User: The target is an archaeal polymerase nucleotidyl transferase domain-containing protein: MEIIERRKKERTRIIEEAREWVSTLGFRLTVILIGSYARGDFNLWSDVDILLVSDVFQGNPLNRLKMVNPPPGYEVIPVNTYEFLENMRKKNVLIQEASKHGIILRDDLNLAKHLKKTEEQ

The starting binder is an antibody Fv: VH: QVQLVQSGAEVKKPGASVKVSCKAFGYTFTKGAIHWVRQAPGQGLEWVGWIIPRNGGTRYAQKFQGRVTMTRDTSISTAYMELSRLRSDDTAVYYCARYNTGTNGQGIDYWGQGTMVTVSS VL: DIQMTQSPSSVSASVGDRVTIACQASQSISDHLNWYQQRPGKAPQLLIYKASNLQSGVPSRFSGSGSGTDFTLTINSLQPEDFATYYCQQSLLYPWTFGGGTKLEIK

In silico complex, binder last:
Amino acid sequence: MEIIERRKKERTRIIEEAREWVSTLGFRLTVILIGSYARGDFNLWSDVDILLVSDVFQGNPLNRLKMVNPPPGYEVIPVNTYEFLENMRKKNVLIQEASKHGIILRDDLNLAKHLKKTEEQ
Amino acid sequence: QVQLVQSGAEVKKPGASVKVSCKAFGYTFTKGAIHWVRQAPGQGLEWVGWIIPRNGGTRYAQKFQGRVTMTRDTSISTAYMELSRLRSDDTAVYYCARYNTGTNGQGIDYWGQGTMVTVSS
Amino acid sequence: DIQMTQSPSSVSASVGDRVTIACQASQSISDHLNWYQQRPGKAPQLLIYKASNLQSGVPSRFSGSGSGTDFTLTINSLQPEDFATYYCQQSLLYPWTFGGGTKLEIK
């Protein structure tokens, strides 16, 4: 009882903190919380796993990460729209997890509807 | 109605510090970053940095790194910007501003009235 | 840092005129360009976000266009309240940077 309530509060706190960090990004993007915090099976050492989708992400992953400068403890996966849709078409495990458990933090690209279609199919 | 109300004008000598306050009304203060932007007399606008009110996280423009400190007090919905080791070229109007987090999140939609800081010997 | 260059630095025009203000970025910013209006003695106000989207409450005589490095703010049929200074701003990379401003004066 007390452990379950404490875990629920921790998950809510992490989601709210992630939303606020995302609000500092001044370009168009869709942001999906994934991983253990999205599923609810996190522990004290779990990273905050975030899928970032934006057409500003071109080239190698290190240059993409410099554009967002994520806080400590965040694992950010920056992909462009083409990569996101291609991985969806291929039924990539990451996109399947995003469809099943993902929490939408921001959706400037209106991609959330595509996650619903993937889940149905 | 969203409103940002700033502290009054200040006159300082070189080498001193100044702390400007910015009180928020009409929205949930912990939702969205507060940005600080300055404008020297007769000049354009210059971004100073942001603070995330929920957790106090900050980012500063490199030229202010080491001289600026942004803080907040969520109990009174107030953000602060402190600038130290003032020089005459720090003379400017300092604005706090809210980045739009409830829509597309692409522009600064609400500005405080500005605080004139004059640094003169 | 991304430099934002505005032109002209000032323009004189009459009520009813059409005015065009240019903004150029030192590198591609896609459509991550905002326009602000600042009336004398006032804080800036958002006019246009993402190059071409009109902020709520902004009159339809304002329009923005462009992508990449070259952007334009257009004011059709100027009104007395439009005489102000206009700034572009890029939001792609920190530090966010503004153009030098274009002062629109009554002829």

Where does it sit?

Model: VH lies against the target helix running from Glu16 to Thr24, while CDR-H3 and VL meet the following loop, Gly26 to Arg28. VL also reaches target Val56 and Met67. Numbering is sequential along each chain. All structures and outcomes here are computed predictions, with no binding measured.

User: How does VH W50S affect predicted binding strength?

Model: It falls sharply. Trp50 in CDR-H2 rests against target Thr24, and with serine the model finds no reliable pose. The broad indole probably supplies a surface that serine is too small to replace.

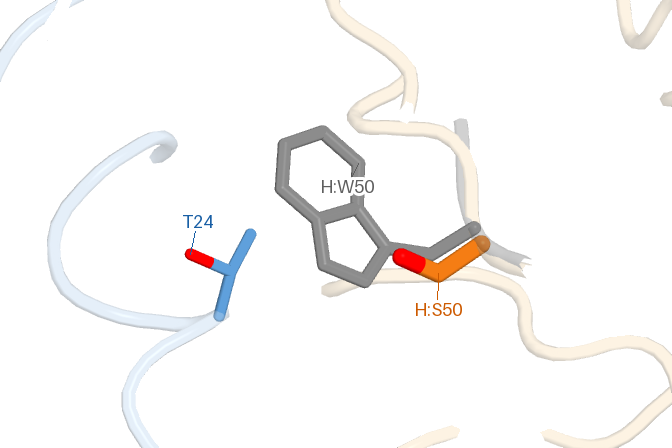
VH W50S is overlaid on the earlier pose beside Thr24, with the old side chain gray, the new one orange and the target blue. Only one of the repeated predictions is pictured each time, with dashes for its possible hydrogen bonds; only those that persist from model to model count as bonds in the text.

User: True or false: VH T101R is expected to cost some binding.

Model: True, a great deal is predicted to be lost. Thr101 in CDR-H3 sits against target Ser23, whereas the arginine mutant cannot be placed with confidence. A long, charged side chain may fit poorly so close to the helix.

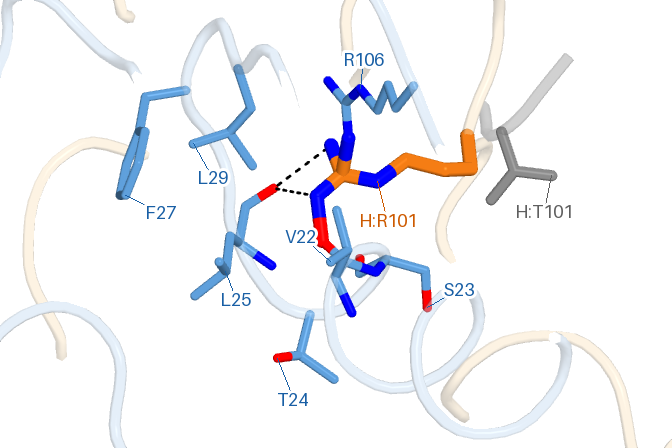
VH T101R is shown with target residues including Ser23, Thr24 and Arg106.

User: True or false: compared with the starting baseline, VL H32Y changes predicted binding very little.

Model: False; modelled binding improves greatly, and this mutant becomes the baseline. Like histidine, Tyr32 in CDR-L1 contacts target Phe27, Arg28 and Val56, but it adds hydrogen bonds to the backbone and side chain of Arg28. The longer reach of its hydroxyl plausibly explains the gain. Elsewhere, VH Asn55 now meets target Glu17.

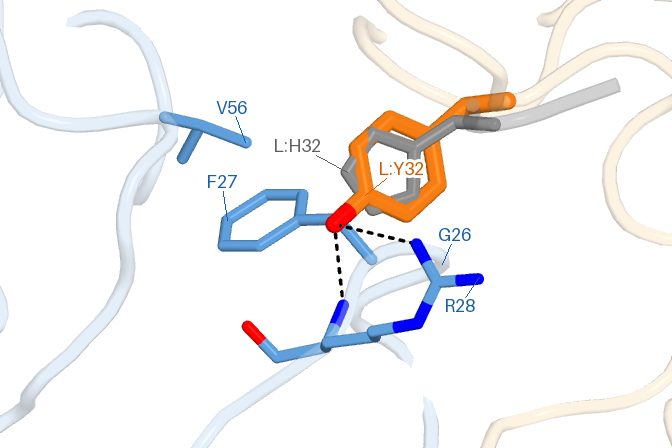
VL H32Y is shown with target Gly26, Phe27, Arg28 and Val56.

User: Is VL L92I predicted to improve on the baseline?

Model: No, it is roughly equal, so leucine stays. Isoleucine at this CDR-L3 position keeps target Val56 and Met67 but gives up Phe27. Target Arg28 also loses its salt bridge to VL Asp31 and its side-chain hydrogen bond to VL Tyr32, suggesting that these links contribute little.

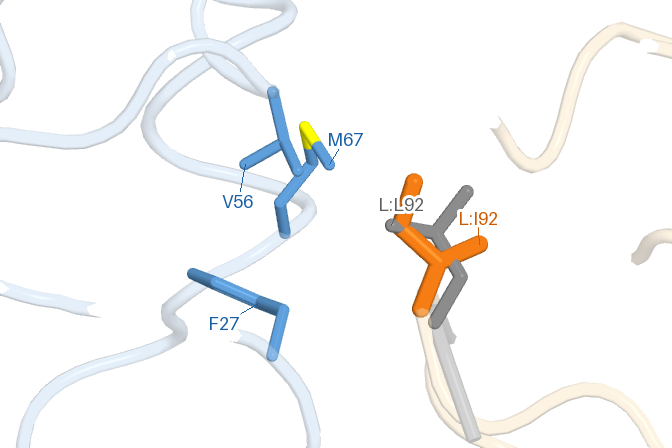
VL L92I is shown with target Phe27, Val56 and Met67.

User: What is the net effect of adding VL S91Y to the baseline?

Model: A large predicted loss in binding. Ser91 in CDR-L3 nestles against target Gly26 and hydrogen-bonds to its backbone. The mutant has no dependable pose, perhaps because such a close approach leaves no room for a ring.

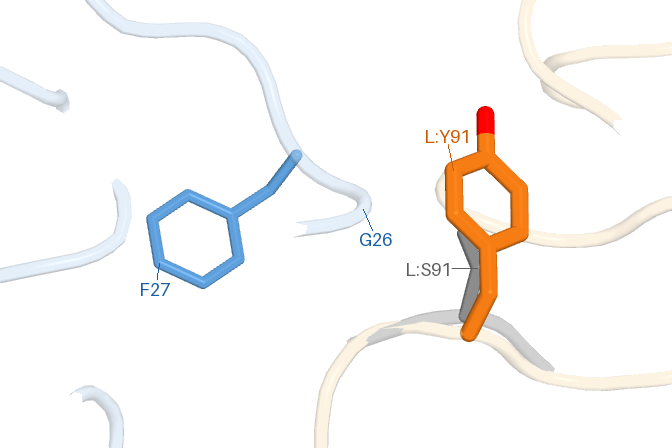
VL S91Y is overlaid on the earlier pose beside target Gly26 and Phe27.

User: What is the impact of VH I52F on binding strength?

Model: Predicted strength drops steeply. Ile52 in CDR-H2 fits against Glu20, Trp21 and Thr24 on the target helix. Phenylalanine is also hydrophobic, yet gives no convincing complex, so size and shape probably matter here.

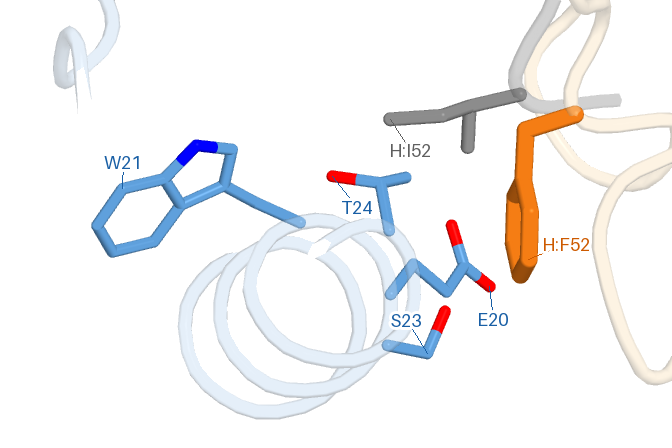
VH I52F is shown with target Glu20, Trp21, Ser23 and Thr24.

User: True or false: VH Q106L would give up some predicted binding.

Model: False; it gains binding in the model and joins VL H32Y in the baseline. Gln106 in CDR-H3 hydrogen-bonds to target Asp108 in the starting design, but has no stable partner once VL Tyr32 is present. Leucine lies against target Gly26, Phe27 and Arg28, and the backbones of VH Thr101, Gly102 and Gly105 gain hydrogen bonds to that arginine. The nonpolar side chain may seat CDR-H3 better on the loop, outweighing the loss of the arginine's side-chain links to VL Asp31 and Tyr32.

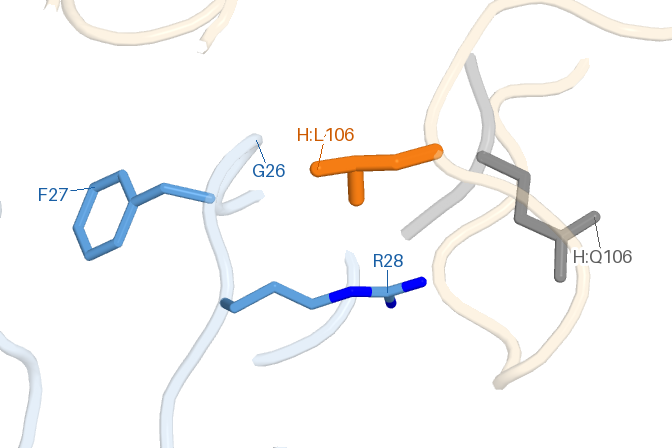
VH Q106L is shown with target Gly26, Phe27 and Arg28.

User: Is VH A33L expected to be an improvement on this baseline?

Model: No, it is predicted to be a big step backward. Ala33 in CDR-H1 only grazes target Ser23 and Thr24. Leucine makes fuller contact with Thr24, and VH Arg54 gains a salt bridge to target Glu20. However, the VH Gly32 backbone loses its hydrogen bond to that glutamate, and VH Arg54 and Arg59 leave target Glu16 and Asn69, respectively. The added bulk seems to shift VH on the helix.

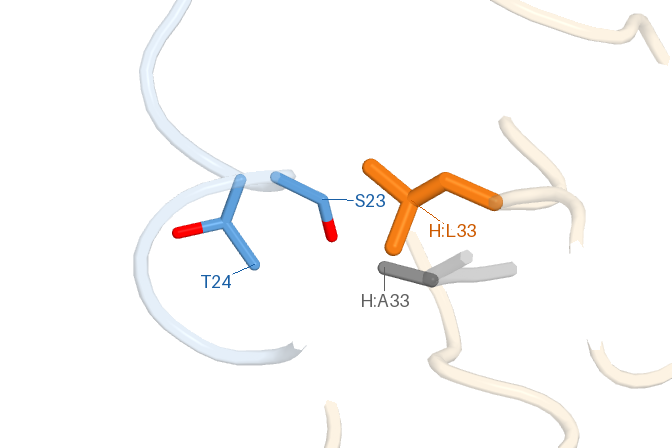
VH A33L is shown with target Ser23 and Thr24.

User: What net change in binding comes with VL Y94M?

Model: Essentially none is predicted, and the baseline stands. Tyr94 in CDR-L3 leans on target Thr24 and hydrogen-bonds to its backbone, while methionine merely brushes it. That hydrogen bond appears dispensable.

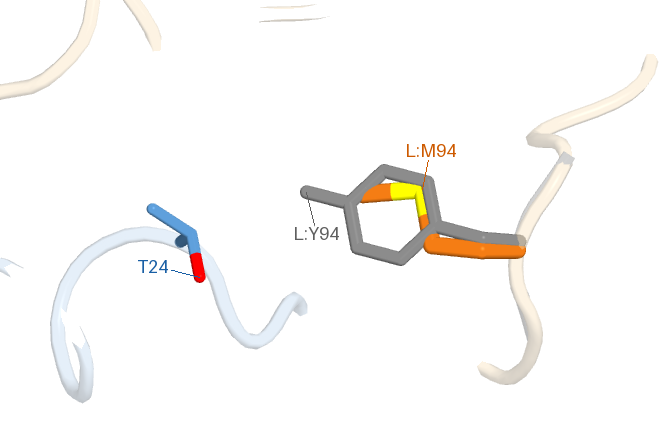
VL Y94M is shown with target Thr24.

User: What does VH K31R do to binding strength?

Model: Computed strength is about the same, so lysine stays. Both side chains at this CDR-H1 position are positive and only skim target Glu20, which fits a conservative substitution at the rim of the site.

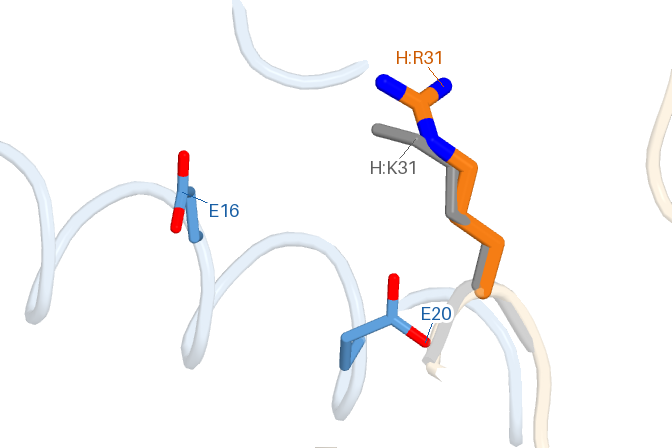
VH K31R is shown with target Glu16 and Glu20.

User: True or false: VL Y94D is expected to cost some binding.

Model: True, predicted binding declines. Aspartate loses tyrosine's hold on target Thr24 and finds no lasting contact. VH Leu106 also parts from target Phe27, although VH Arg54 gains a salt bridge to target Glu20. Since methionine is tolerated without the hydrogen bond, aspartate's charge or shortness is the likelier cause.

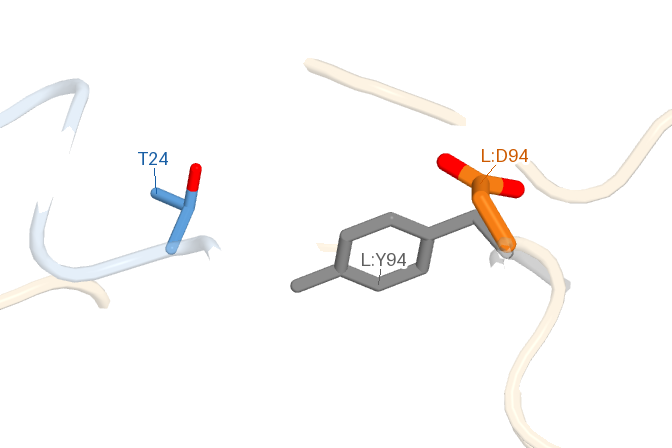
VL Y94D is shown with target Thr24.

User: True or false: VH I52W leaves predicted binding close to the baseline.

Model: False; modelled binding deteriorates badly. Isoleucine's fit against target Glu20, Trp21 and Thr24 gives way to an uncertain pose. As with phenylalanine, an aromatic ring is probably too bulky for this spot.

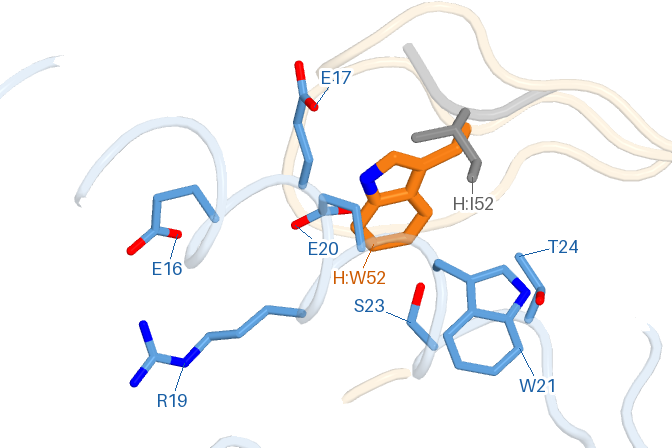
VH I52W is overlaid on the earlier pose near target residues including Glu20, Trp21 and Thr24.

User: Is VL Y94H predicted to do better than the baseline?

Model: No, they are about level, so tyrosine stays. Histidine preserves the hydrogen bond to the target Thr24 backbone without tyrosine's packing, and VH Arg59 gains one to the backbone of target Asn69. The position seems to accept quite different uncharged side chains.

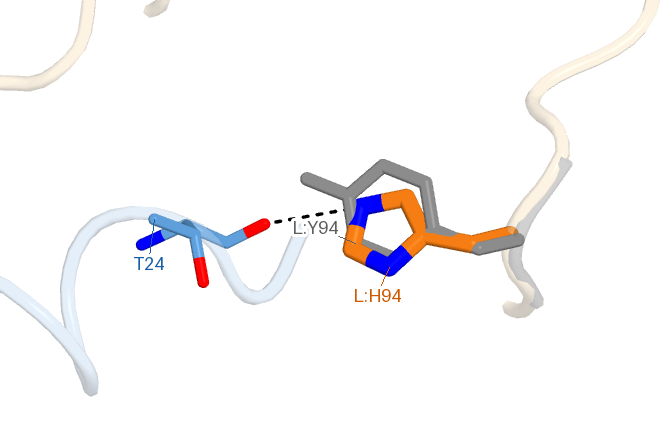
VL Y94H is shown with target Thr24.

User: What is the net effect when the baseline takes VH A33H?

Model: A heavy loss in predicted binding. Unlike alanine, histidine presses on target Ser23 and Thr24 and hydrogen-bonds to Glu20 and Ser23. Yet the hydrogen bonds from VH Gly32 to target Glu20 and from VH Tyr99 to target Gly26 disappear, as does the VH Arg54 contact with target Glu16. VL Lys50 also comes near the like charge of target Arg28. As with leucine, a larger residue apparently disrupts more than it adds.

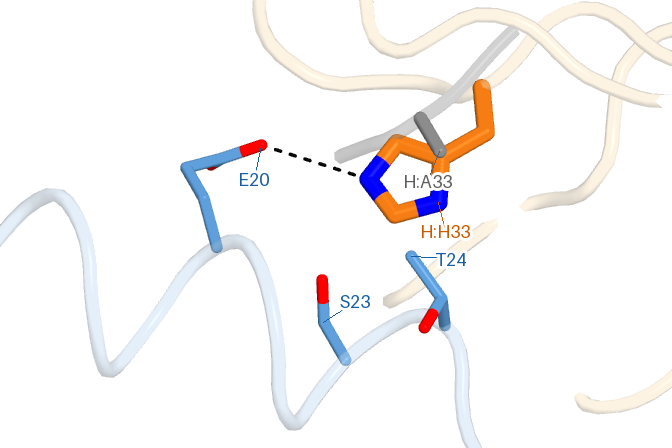
VH A33H is shown with target Glu20, Ser23 and Thr24.

User: How does binding strength respond to VL Y32M?

Model: It is predicted to decrease greatly. Methionine retains target Phe27 but loses Val56 and Arg28, including the backbone hydrogen bond. VH Thr101 and Gly105 also lose their bonds to target Arg28, and VH Leu106 leaves target Gly26. The tyrosine may therefore help hold the target loop against CDR-H3.

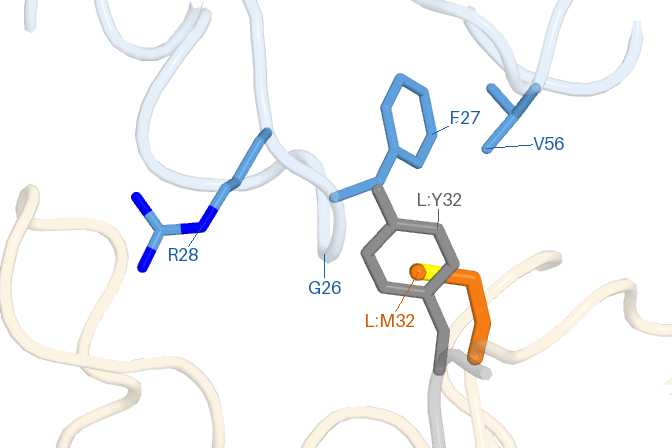
VL Y32M is shown with target Gly26, Phe27, Arg28 and Val56.

User: Which design ranks highest overall?

Model: The VH Q106L/VL H32Y mutant, which has a confidently modelled interface and is predicted to bind far better than the start: VH: QVQLVQSGAEVKKPGASVKVSCKAFGYTFTKGAIHWVRQAPGQGLEWVGWIIPRNGGTRYAQKFQGRVTMTRDTSISTAYMELSRLRSDDTAVYYCARYNTGTNGLGIDYWGQGTMVTVSS VL: DIQMTQSPSSVSASVGDRVTIACQASQSISDYLNWYQQRPGKAPQLLIYKASNLQSGVPSRFSGSGSGTDFTLTINSLQPEDFATYYCQQSLLYPWTFGGGTKLEIK

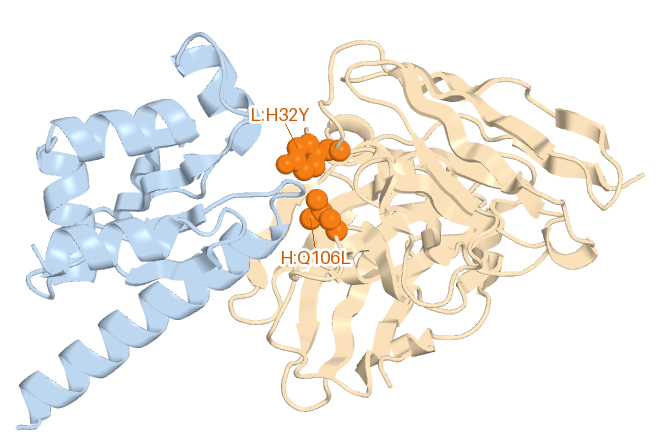
The whole complex is shown with the target pale blue, the binder pale orange and VH Leu106 and VL Tyr32 as orange spheres.

User: What does this target want from a binder?

Model: The predictions favor close packing and backbone hydrogen bonds along the target's Gly26 to Arg28 loop. That means tyrosine's ring and hydroxyl at VL 32, a nonpolar leucine at VH 106 and a small serine at VL 91. Against the helix, they favor broad VH Trp50, branched VH Ile52, compact VH Thr101 and tiny VH Ala33.

There is latitude for isoleucine at VL 92, arginine at VH 31, and methionine or histidine at VL 94, though not aspartate. The predictions argue against shrinking VH Trp50 to serine, replacing VL Tyr32 with methionine, or adding bulk at VH 33, VH 52, VH 101 or VL 91, even where the larger side chain makes new contacts of its own.